Sequence edits in a nanobody against a plant NAD-dependent epimerase/dehydratase domain-containing protein

The target is an NAD-dependent epimerase/dehydratase domain-containing protein from Mesangiospermae, and the sequence used may cover only part of it.

Target sequence: MSKVCVTGAAGYIASWLVKKLLERGCTVHGTLRNLGDEKKAGLLRGLPGAAERLVLFEADIYDAASFEPAIQGCEFVFLVATPLQHNSGSSKVTTH

Starting nanobody (VHH, 125 residues): QVQLQESGGGLVQPGGSLRLSCAASGLTSSTQIMGWFRQAPGKEREFVAMIFWSVGIADYADSVKGRFTISRDNGKNTVYLQMDSLKPEDTAVYYCAATRGSINGNFGAENFDSWGQGTQVTVSS

This is the structural model for those sequences.
């Protein structure tokens, strides 16, 4: 059906979204900071439908170009764990 | 800037139903999530439901699962909250919220950057 990119795919919200997208028959491109992290990668690869329709990519939030392979060909991109959210305390000081 | 206006609140007996609406203006392609929060007197604002706008995938607080349904109408830029089997504990001001989707940890209010004015729901015998 649709091809969808989810950034930070091993996060609590993101992994839930990946599961729901796979249940709907979507192809999912998920990004992880480190593909060698077997806990995170294993969690995602163990989801129903993942063997057929989940593709994992390594991407670093400090290197925007690293996300391009994951985004390629996707109809939607979900930014579930952006650098701004990881610095959520900093956003509260925007009043300076 | 996204602007949100709630409607549909009111007084209802326990076991009754209400449908809340949230009309949105200024939505952009970067708007990822819309949702509902509620705040009872003397309590913190708490998560009720959310929907990923583009795909219609939804999630709910445990306290409302099976009773509340969030939905959207892309053509009207409107999000709905169908509330069934209402209980006195559901009494609160209900707020519509939106974010561009940078959410970590949970669906806490701190992750949402646009808010409506609120609509009162009162469930009383």

The site on the target comprises helical residues (Y12, I13, A14, W16, L17, K20, L21 and R24), a strand (F76, V77 and F78) and loop residues (T7, G8, G11, L79, V80, A81 and P83). All structures here are computer models, and every effect on binding is predicted from them rather than measured.

Residues are numbered sequentially along each chain, without an antibody numbering scheme. Edits are always in the nanobody. Each mutant is made from, and compared with, the best design up to that point, called the baseline. The first baseline is the starting nanobody, which the models cannot place on the target with confidence.

Mutant 1. D59L replaces an acidic CDR2 residue with a hydrophobic one of similar size. Because the baseline has no reliable placement, D59 has no assignable partner on the target. Predicted affinity decreases, and the edit is dropped. The mutant's placement is also uncertain, so no contact can be offered to explain the loss.

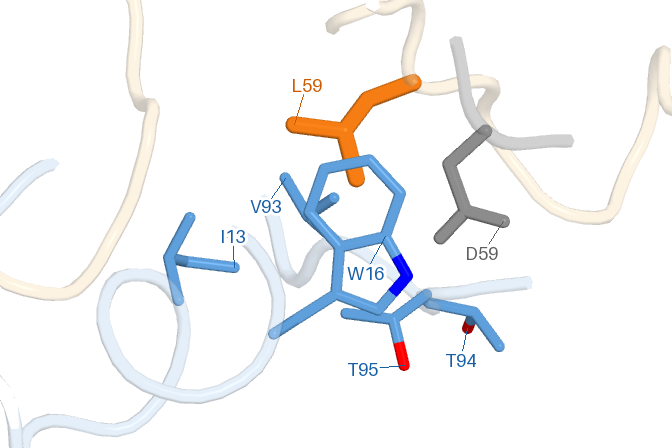
Close-up of D59L with target I13, W16, V93, T94 and T95, showing the old side chain in gray, the new one in orange and target residues in blue. Only one of the repeated predictions is pictured each time, with dashes for its possible hydrogen bonds; some don't hold up in repeat predictions, and the text doesn't count them.

Mutant 2. F52Y/V55S introduces two hydroxyl groups into CDR2, where neither original residue has defined contacts. The mutant scores below the baseline and is not kept. Its binding mode remains unresolved. Making two nonpolar side chains more polar could raise the cost of burying them, but the effects of the two edits cannot be separated.

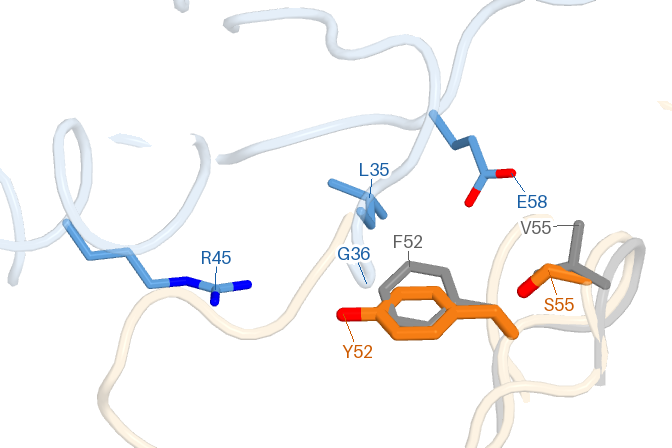
F52Y/V55S with target L35, G36, R45 and E58, with the old binder superimposed on the new pose.

Mutant 3. V55L/I103A enlarges one aliphatic side chain in CDR2 and trims another in CDR3. What V55 and I103 touch in the baseline is unknown. The pair lowers predicted affinity and is discarded. No dependable complex emerges, and either edit, or both, could be responsible.

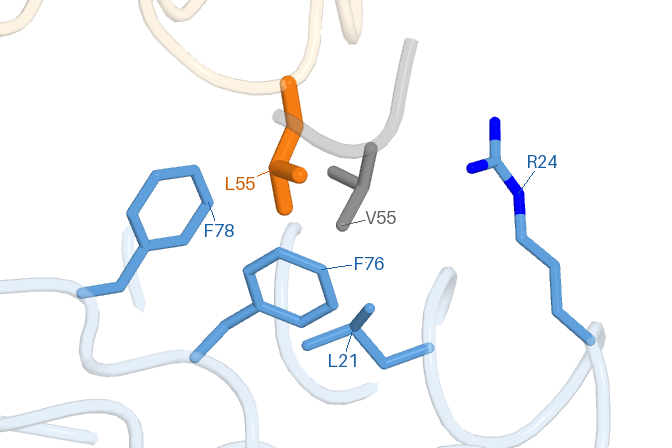
V55L with target L21, R24, F76 and F78.

Mutant 4. D59M exchanges the CDR2 aspartate, still without a known partner, for a long, flexible, nonpolar side chain. This mutant scores below the baseline, and its orientation on the target is unsettled. Both leucine and methionine have now fared worse than aspartate, which suggests that added hydrophobicity at position 59 does not help this baseline.

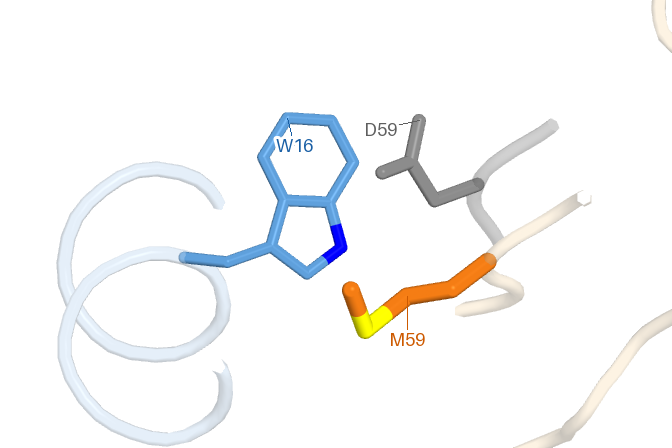
D59M with target W16.

Mutant 5. S54M/G101D places a larger nonpolar residue in CDR2 and a negative charge in CDR3. Neither S54 nor G101 has established contacts. Predicted affinity decreases, so both original residues stay. The models again give no trustworthy interface from which to read a cause.

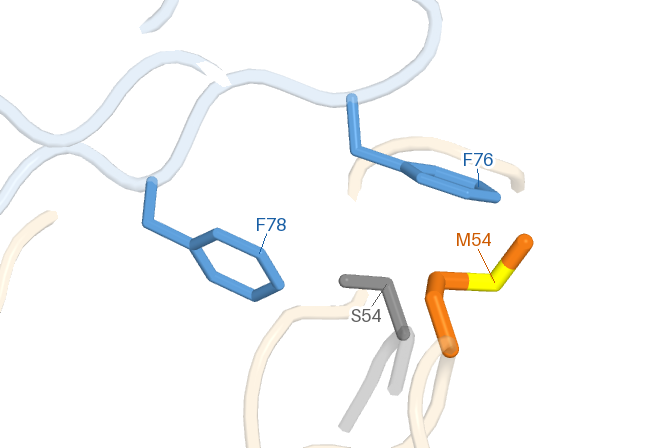
S54M with target F76 and F78.

Mutant 6. M50I swaps a flexible side chain at the start of CDR2, with no assigned contacts, for a stiffer, β-branched one. Predicted affinity is essentially unchanged, and the baseline stands. The edit preserves hydrophobic character and approximate volume, which may be why it matters little, although the nanobody still lacks a well-defined position.

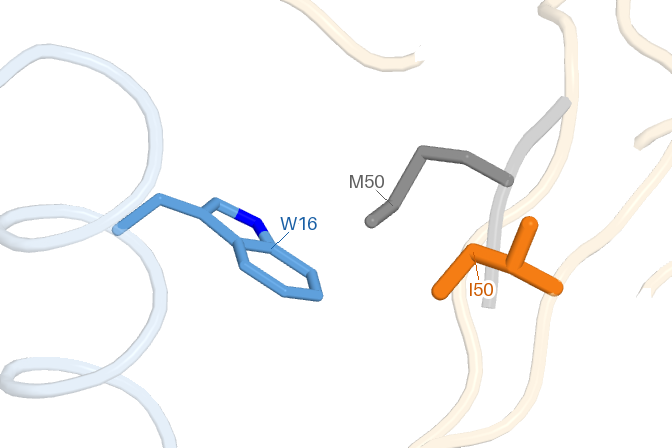
M50I with target W16.

Mutant 7. N106S/N111S shortens two polar CDR3 side chains, replacing each amide with a hydroxyl. The partners of the two asparagines, if any, are undetermined. The result is a score below the baseline, and neither edit is retained. With the complex still poorly defined, the loss cannot be traced to a contact or to either position.

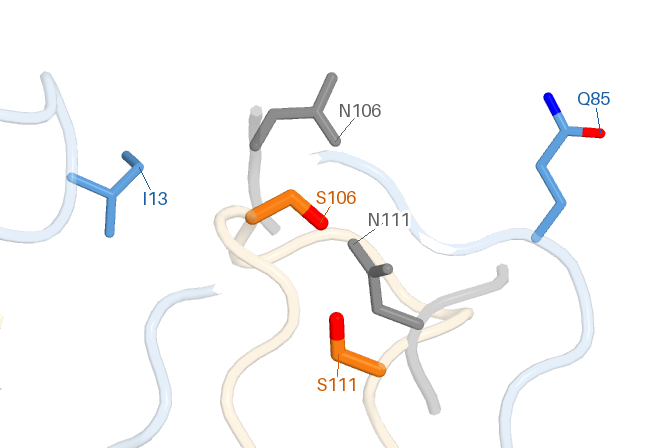
N106S/N111S with target I13 and Q85.

Mutant 8. S102D/N111R puts opposite charges into CDR3 in place of two neutral polar residues whose contacts are unknown. The mutant scores about level with the baseline and is not carried forward. It gains no reliable placement. The two edits may each be neutral, or their effects may cancel.

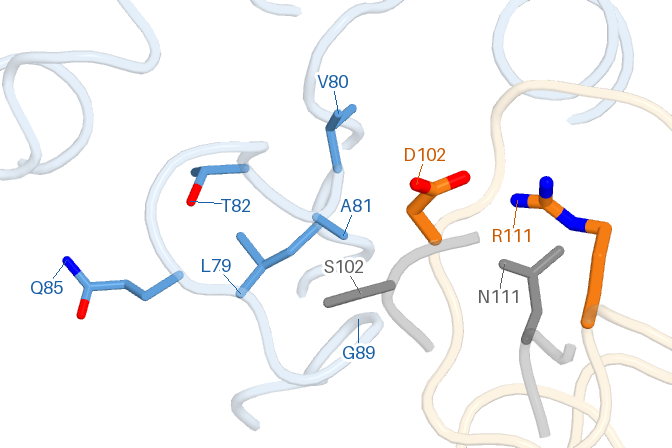
S102D/N111R with target L79, V80, A81, T82, Q85 and G89.

Mutant 9. A58I adds hydrophobic bulk in CDR2, at an alanine with no identifiable target partner. Predicted affinity decreases, and alanine is kept. The mutant's binding mode is too uncertain to show why.

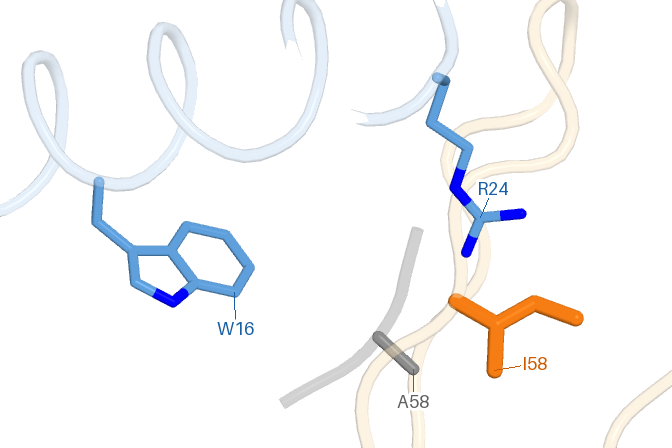
A58I with target W16 and R24.

Mutant 10. G101R gives a CDR3 glycine, whose contacts are undefined, a long, positively charged side chain. The mutant scores below the baseline and is set aside. The models yield no firm interface. One possibility is that the loop benefits from the backbone freedom of glycine here, which would also fit the result for S54M/G101D.

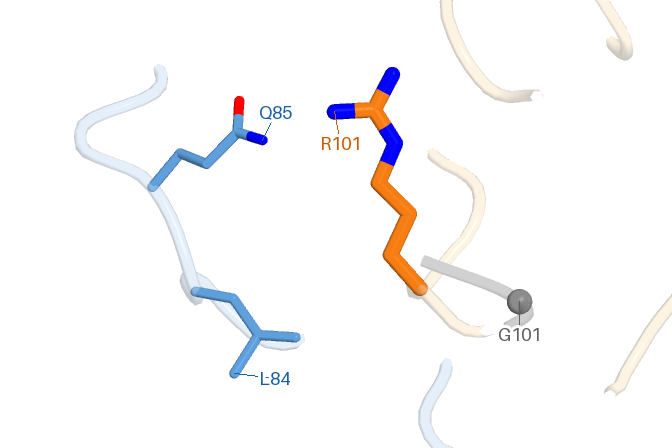
G101R with target L84 and Q85, with the old binder superimposed on the new pose.

Mutant 11. G105Q gives another CDR3 glycine, likewise without assigned contacts, a neutral side chain ending in an amide. Predicted affinity increases sharply, and this mutant becomes the baseline. For the first time, the nanobody adopts a well-defined position on the target. The Q105 side chain hydrogen-bonds to the backbone of target G8, Y12, I13 and A14 and packs against G11 and V80, while its main chain forms a hydrogen bond with that of I13. These target residues lie mostly where a glycine-rich loop turns into a helix. The first turn of a helix exposes backbone NH groups that lack helical partners, and an amide can both accept and donate hydrogen bonds. Glutamine probably anchors CDR3 by satisfying several such backbone groups at once, which glycine has no side chain to do.

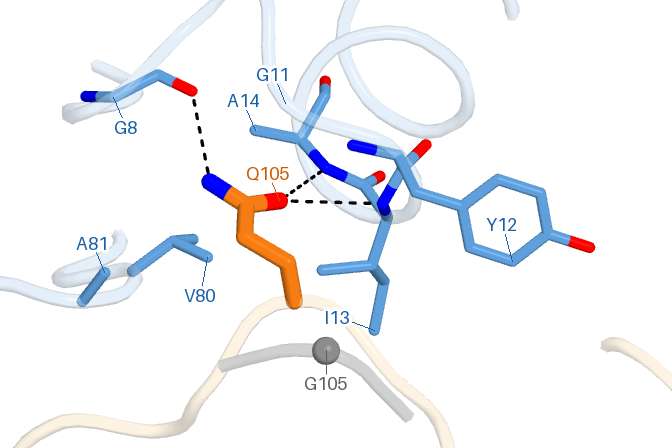
G105Q with target G8, G11, Y12, I13, A14, V80 and A81.

Mutant 12. Q105V substitutes a short, branched, nonpolar side chain for the glutamine that bonds to the backbone of target G8, Y12, I13 and A14 and rests against G11 and V80. The mutant scores far below the baseline, and Q105 is retained. The defined binding mode disappears. Valine has no side-chain donor or acceptor, so the result suggests that the gain over glycine depends on polar contacts and reach, and that simply having a side chain here is not enough.

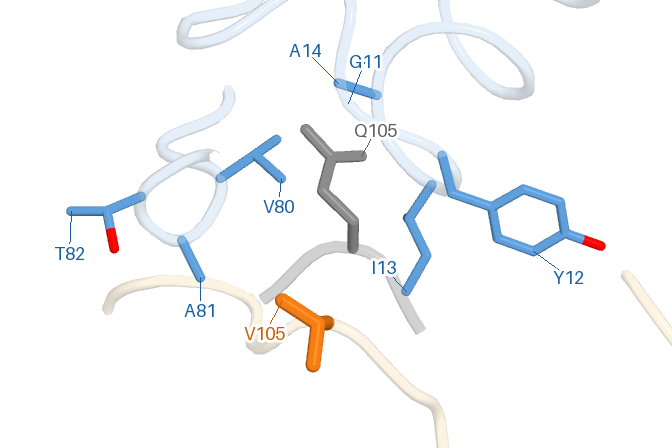
Q105V with target G11, Y12, I13, A14, V80, A81 and T82.

Mutant 13. G101V introduces a β-branched residue at a CDR3 glycine that only grazes target H96 in the current baseline. Predicted affinity decreases, and the edit is rejected. V101 packs against target A81, but the nanobody shifts. Its N104 gains packing with target G11 and V80 and a hydrogen bond to the backbone of A14. Meanwhile, nanobody S102 loses its contact with target L79, and nanobody I103 loses both its main-chain hydrogen bond to L79 and its packing against V80. The new contacts apparently do not make up for disturbing this pairing. Arginine, valine and aspartate (the last in a double mutant) have all accompanied losses at position 101, consistent with a loop that needs a small, flexible residue there.

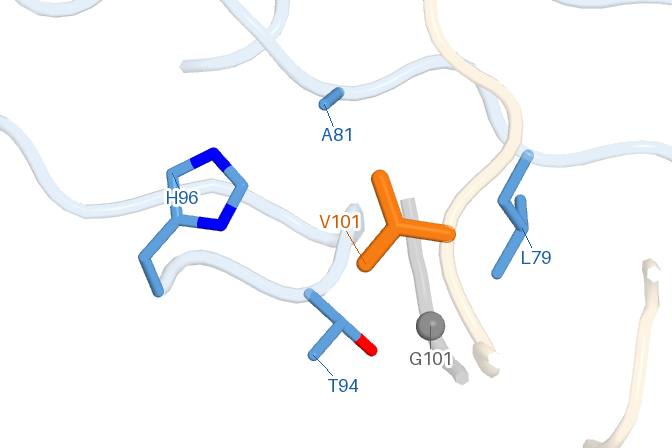
G101V with target L79, A81, T94 and H96.

Mutant 14. F107L replaces a CDR3 aromatic ring, which packs against target I13, with a smaller aliphatic side chain. The mutant scores above the baseline and takes its place. L107 makes only marginal contact with I13, so added packing does not explain the gain. A smaller residue two positions from Q105 might let the loop settle more easily, but the contacts do not establish this.

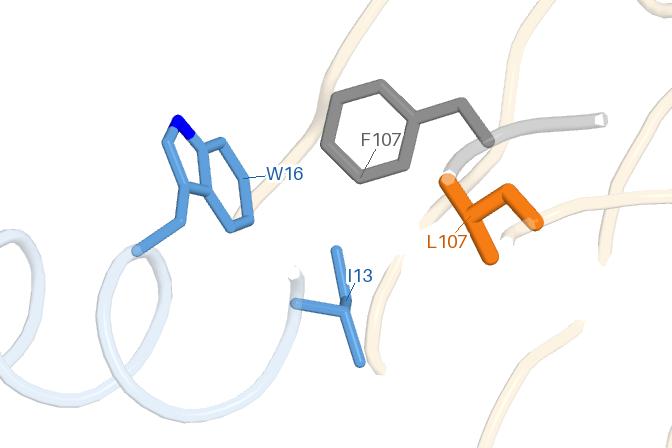
F107L with target I13 and W16.

Mutant 15. Q105N keeps the amide but shortens the side chain by one methylene. In this baseline, Q105 bonds to the backbone of target G8, Y12, I13 and A14, packs against G11, I13, V80 and A81, and shares a main-chain hydrogen bond with I13. Predicted affinity decreases, though less steeply than with valine, and glutamine stays. N105 still bonds to the backbone of Y12, I13 and A14 and touches G11. It loses the bond to G8, the main-chain bond to I13 and the packing against I13, V80 and A81. Taken with glycine and valine, this suggests that the amide secures the start of the helix, while the extra length of glutamine lets one residue also engage G8 and the loop at V80 and A81.

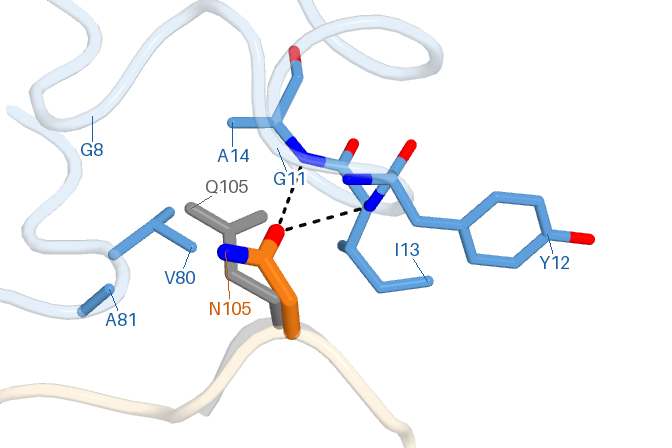
Q105N with target G8, G11, Y12, I13, A14, V80 and A81.

Mutant 16. N111T/D113A changes two residues late in CDR3, replacing an amide with a β-branched hydroxyl side chain and removing a negative charge. Neither N111 nor D113 contacts the target consistently. Predicted affinity increases, and both edits are kept. T111 and A113 also make no lasting contact, so the interface offers no direct explanation. An effect on loop conformation or net charge is possible, and neither edit can be credited alone.

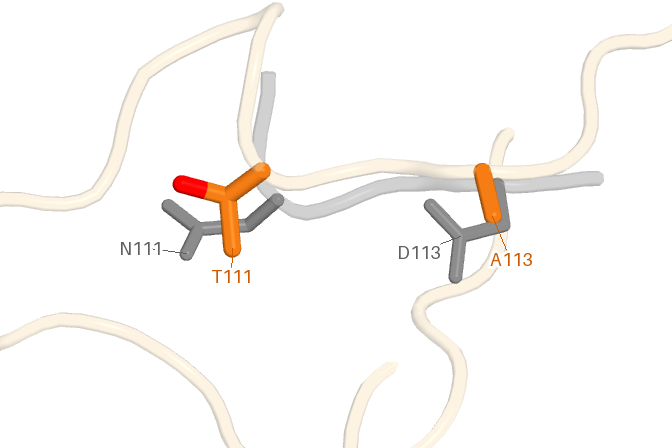
N111T/D113A, with no target residue close enough to be drawn.

The best design overall is mutant 16, which carries G105Q/F107L/N111T/D113A. It scores far above the starting nanobody, and its interface is modelled with confidence.

Final nanobody sequence: QVQLQESGGGLVQPGGSLRLSCAASGLTSSTQIMGWFRQAPGKEREFVAMIFWSVGIADYADSVKGRFTISRDNGKNTVYLQMDSLKPEDTAVYYCAATRGSINQNLGAETFASWGQGTQVTVSS

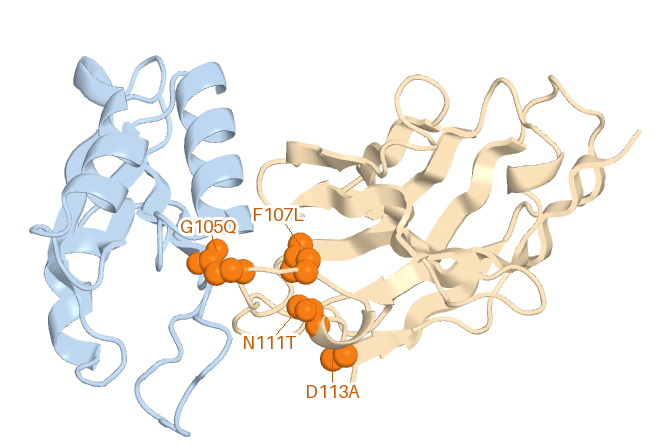
The whole final complex, with the target in pale blue, the nanobody in pale orange and the side chains that differ from the start as orange spheres.

For this target, the predictions favor above all a side-chain amide that reaches the backbone at target G8 and Y12 to A14. Glutamine at nanobody position 105 does this best among the residues tried: asparagine makes only some of the contacts, and glycine and valine give no defined complex. The neighboring CDR3 residues follow the target loop from L79 to A81. In the final model, S102 lies against L79, I103 packs against V80 and forms main-chain hydrogen bonds with L79 and A81, and Q105 adds a main-chain bond to A81. Glycine is preferred at 101, just before this segment, and leucine is preferred to phenylalanine at 107, which contacts target I13. Threonine at 111 and alanine at 113 are favored as a pair, without steady target contact.

The rest of the modelled interface is mainly hydrophobic. In CDR2, M50 packs against target I13 and W16, F52 against W16, L17 and F78, and I57 against W16, L17, K20, L21 and R24. Nanobody V55 covers target F76 and F78 and hydrogen-bonds through its backbone to R24, while nanobody S54 and D59 rest against F76 and W16, respectively. From CDR1, Q32 packs against target F78 and L79 and bonds to the L79 backbone. Nonpolar side chains at 50, 52, 55 and 57 appear to suit this surface, but the evidence is weaker, because Q32 and I57 were never varied and all CDR2 edits were made before the nanobody had a defined position. In that setting, larger or more hydrophobic residues at 58 and 59 lower predicted affinity, as does the more polar pair F52Y/V55S. The clearest changes to avoid, according to the predictions, are removing or shortening the amide side chain at 105 and adding bulk at 101.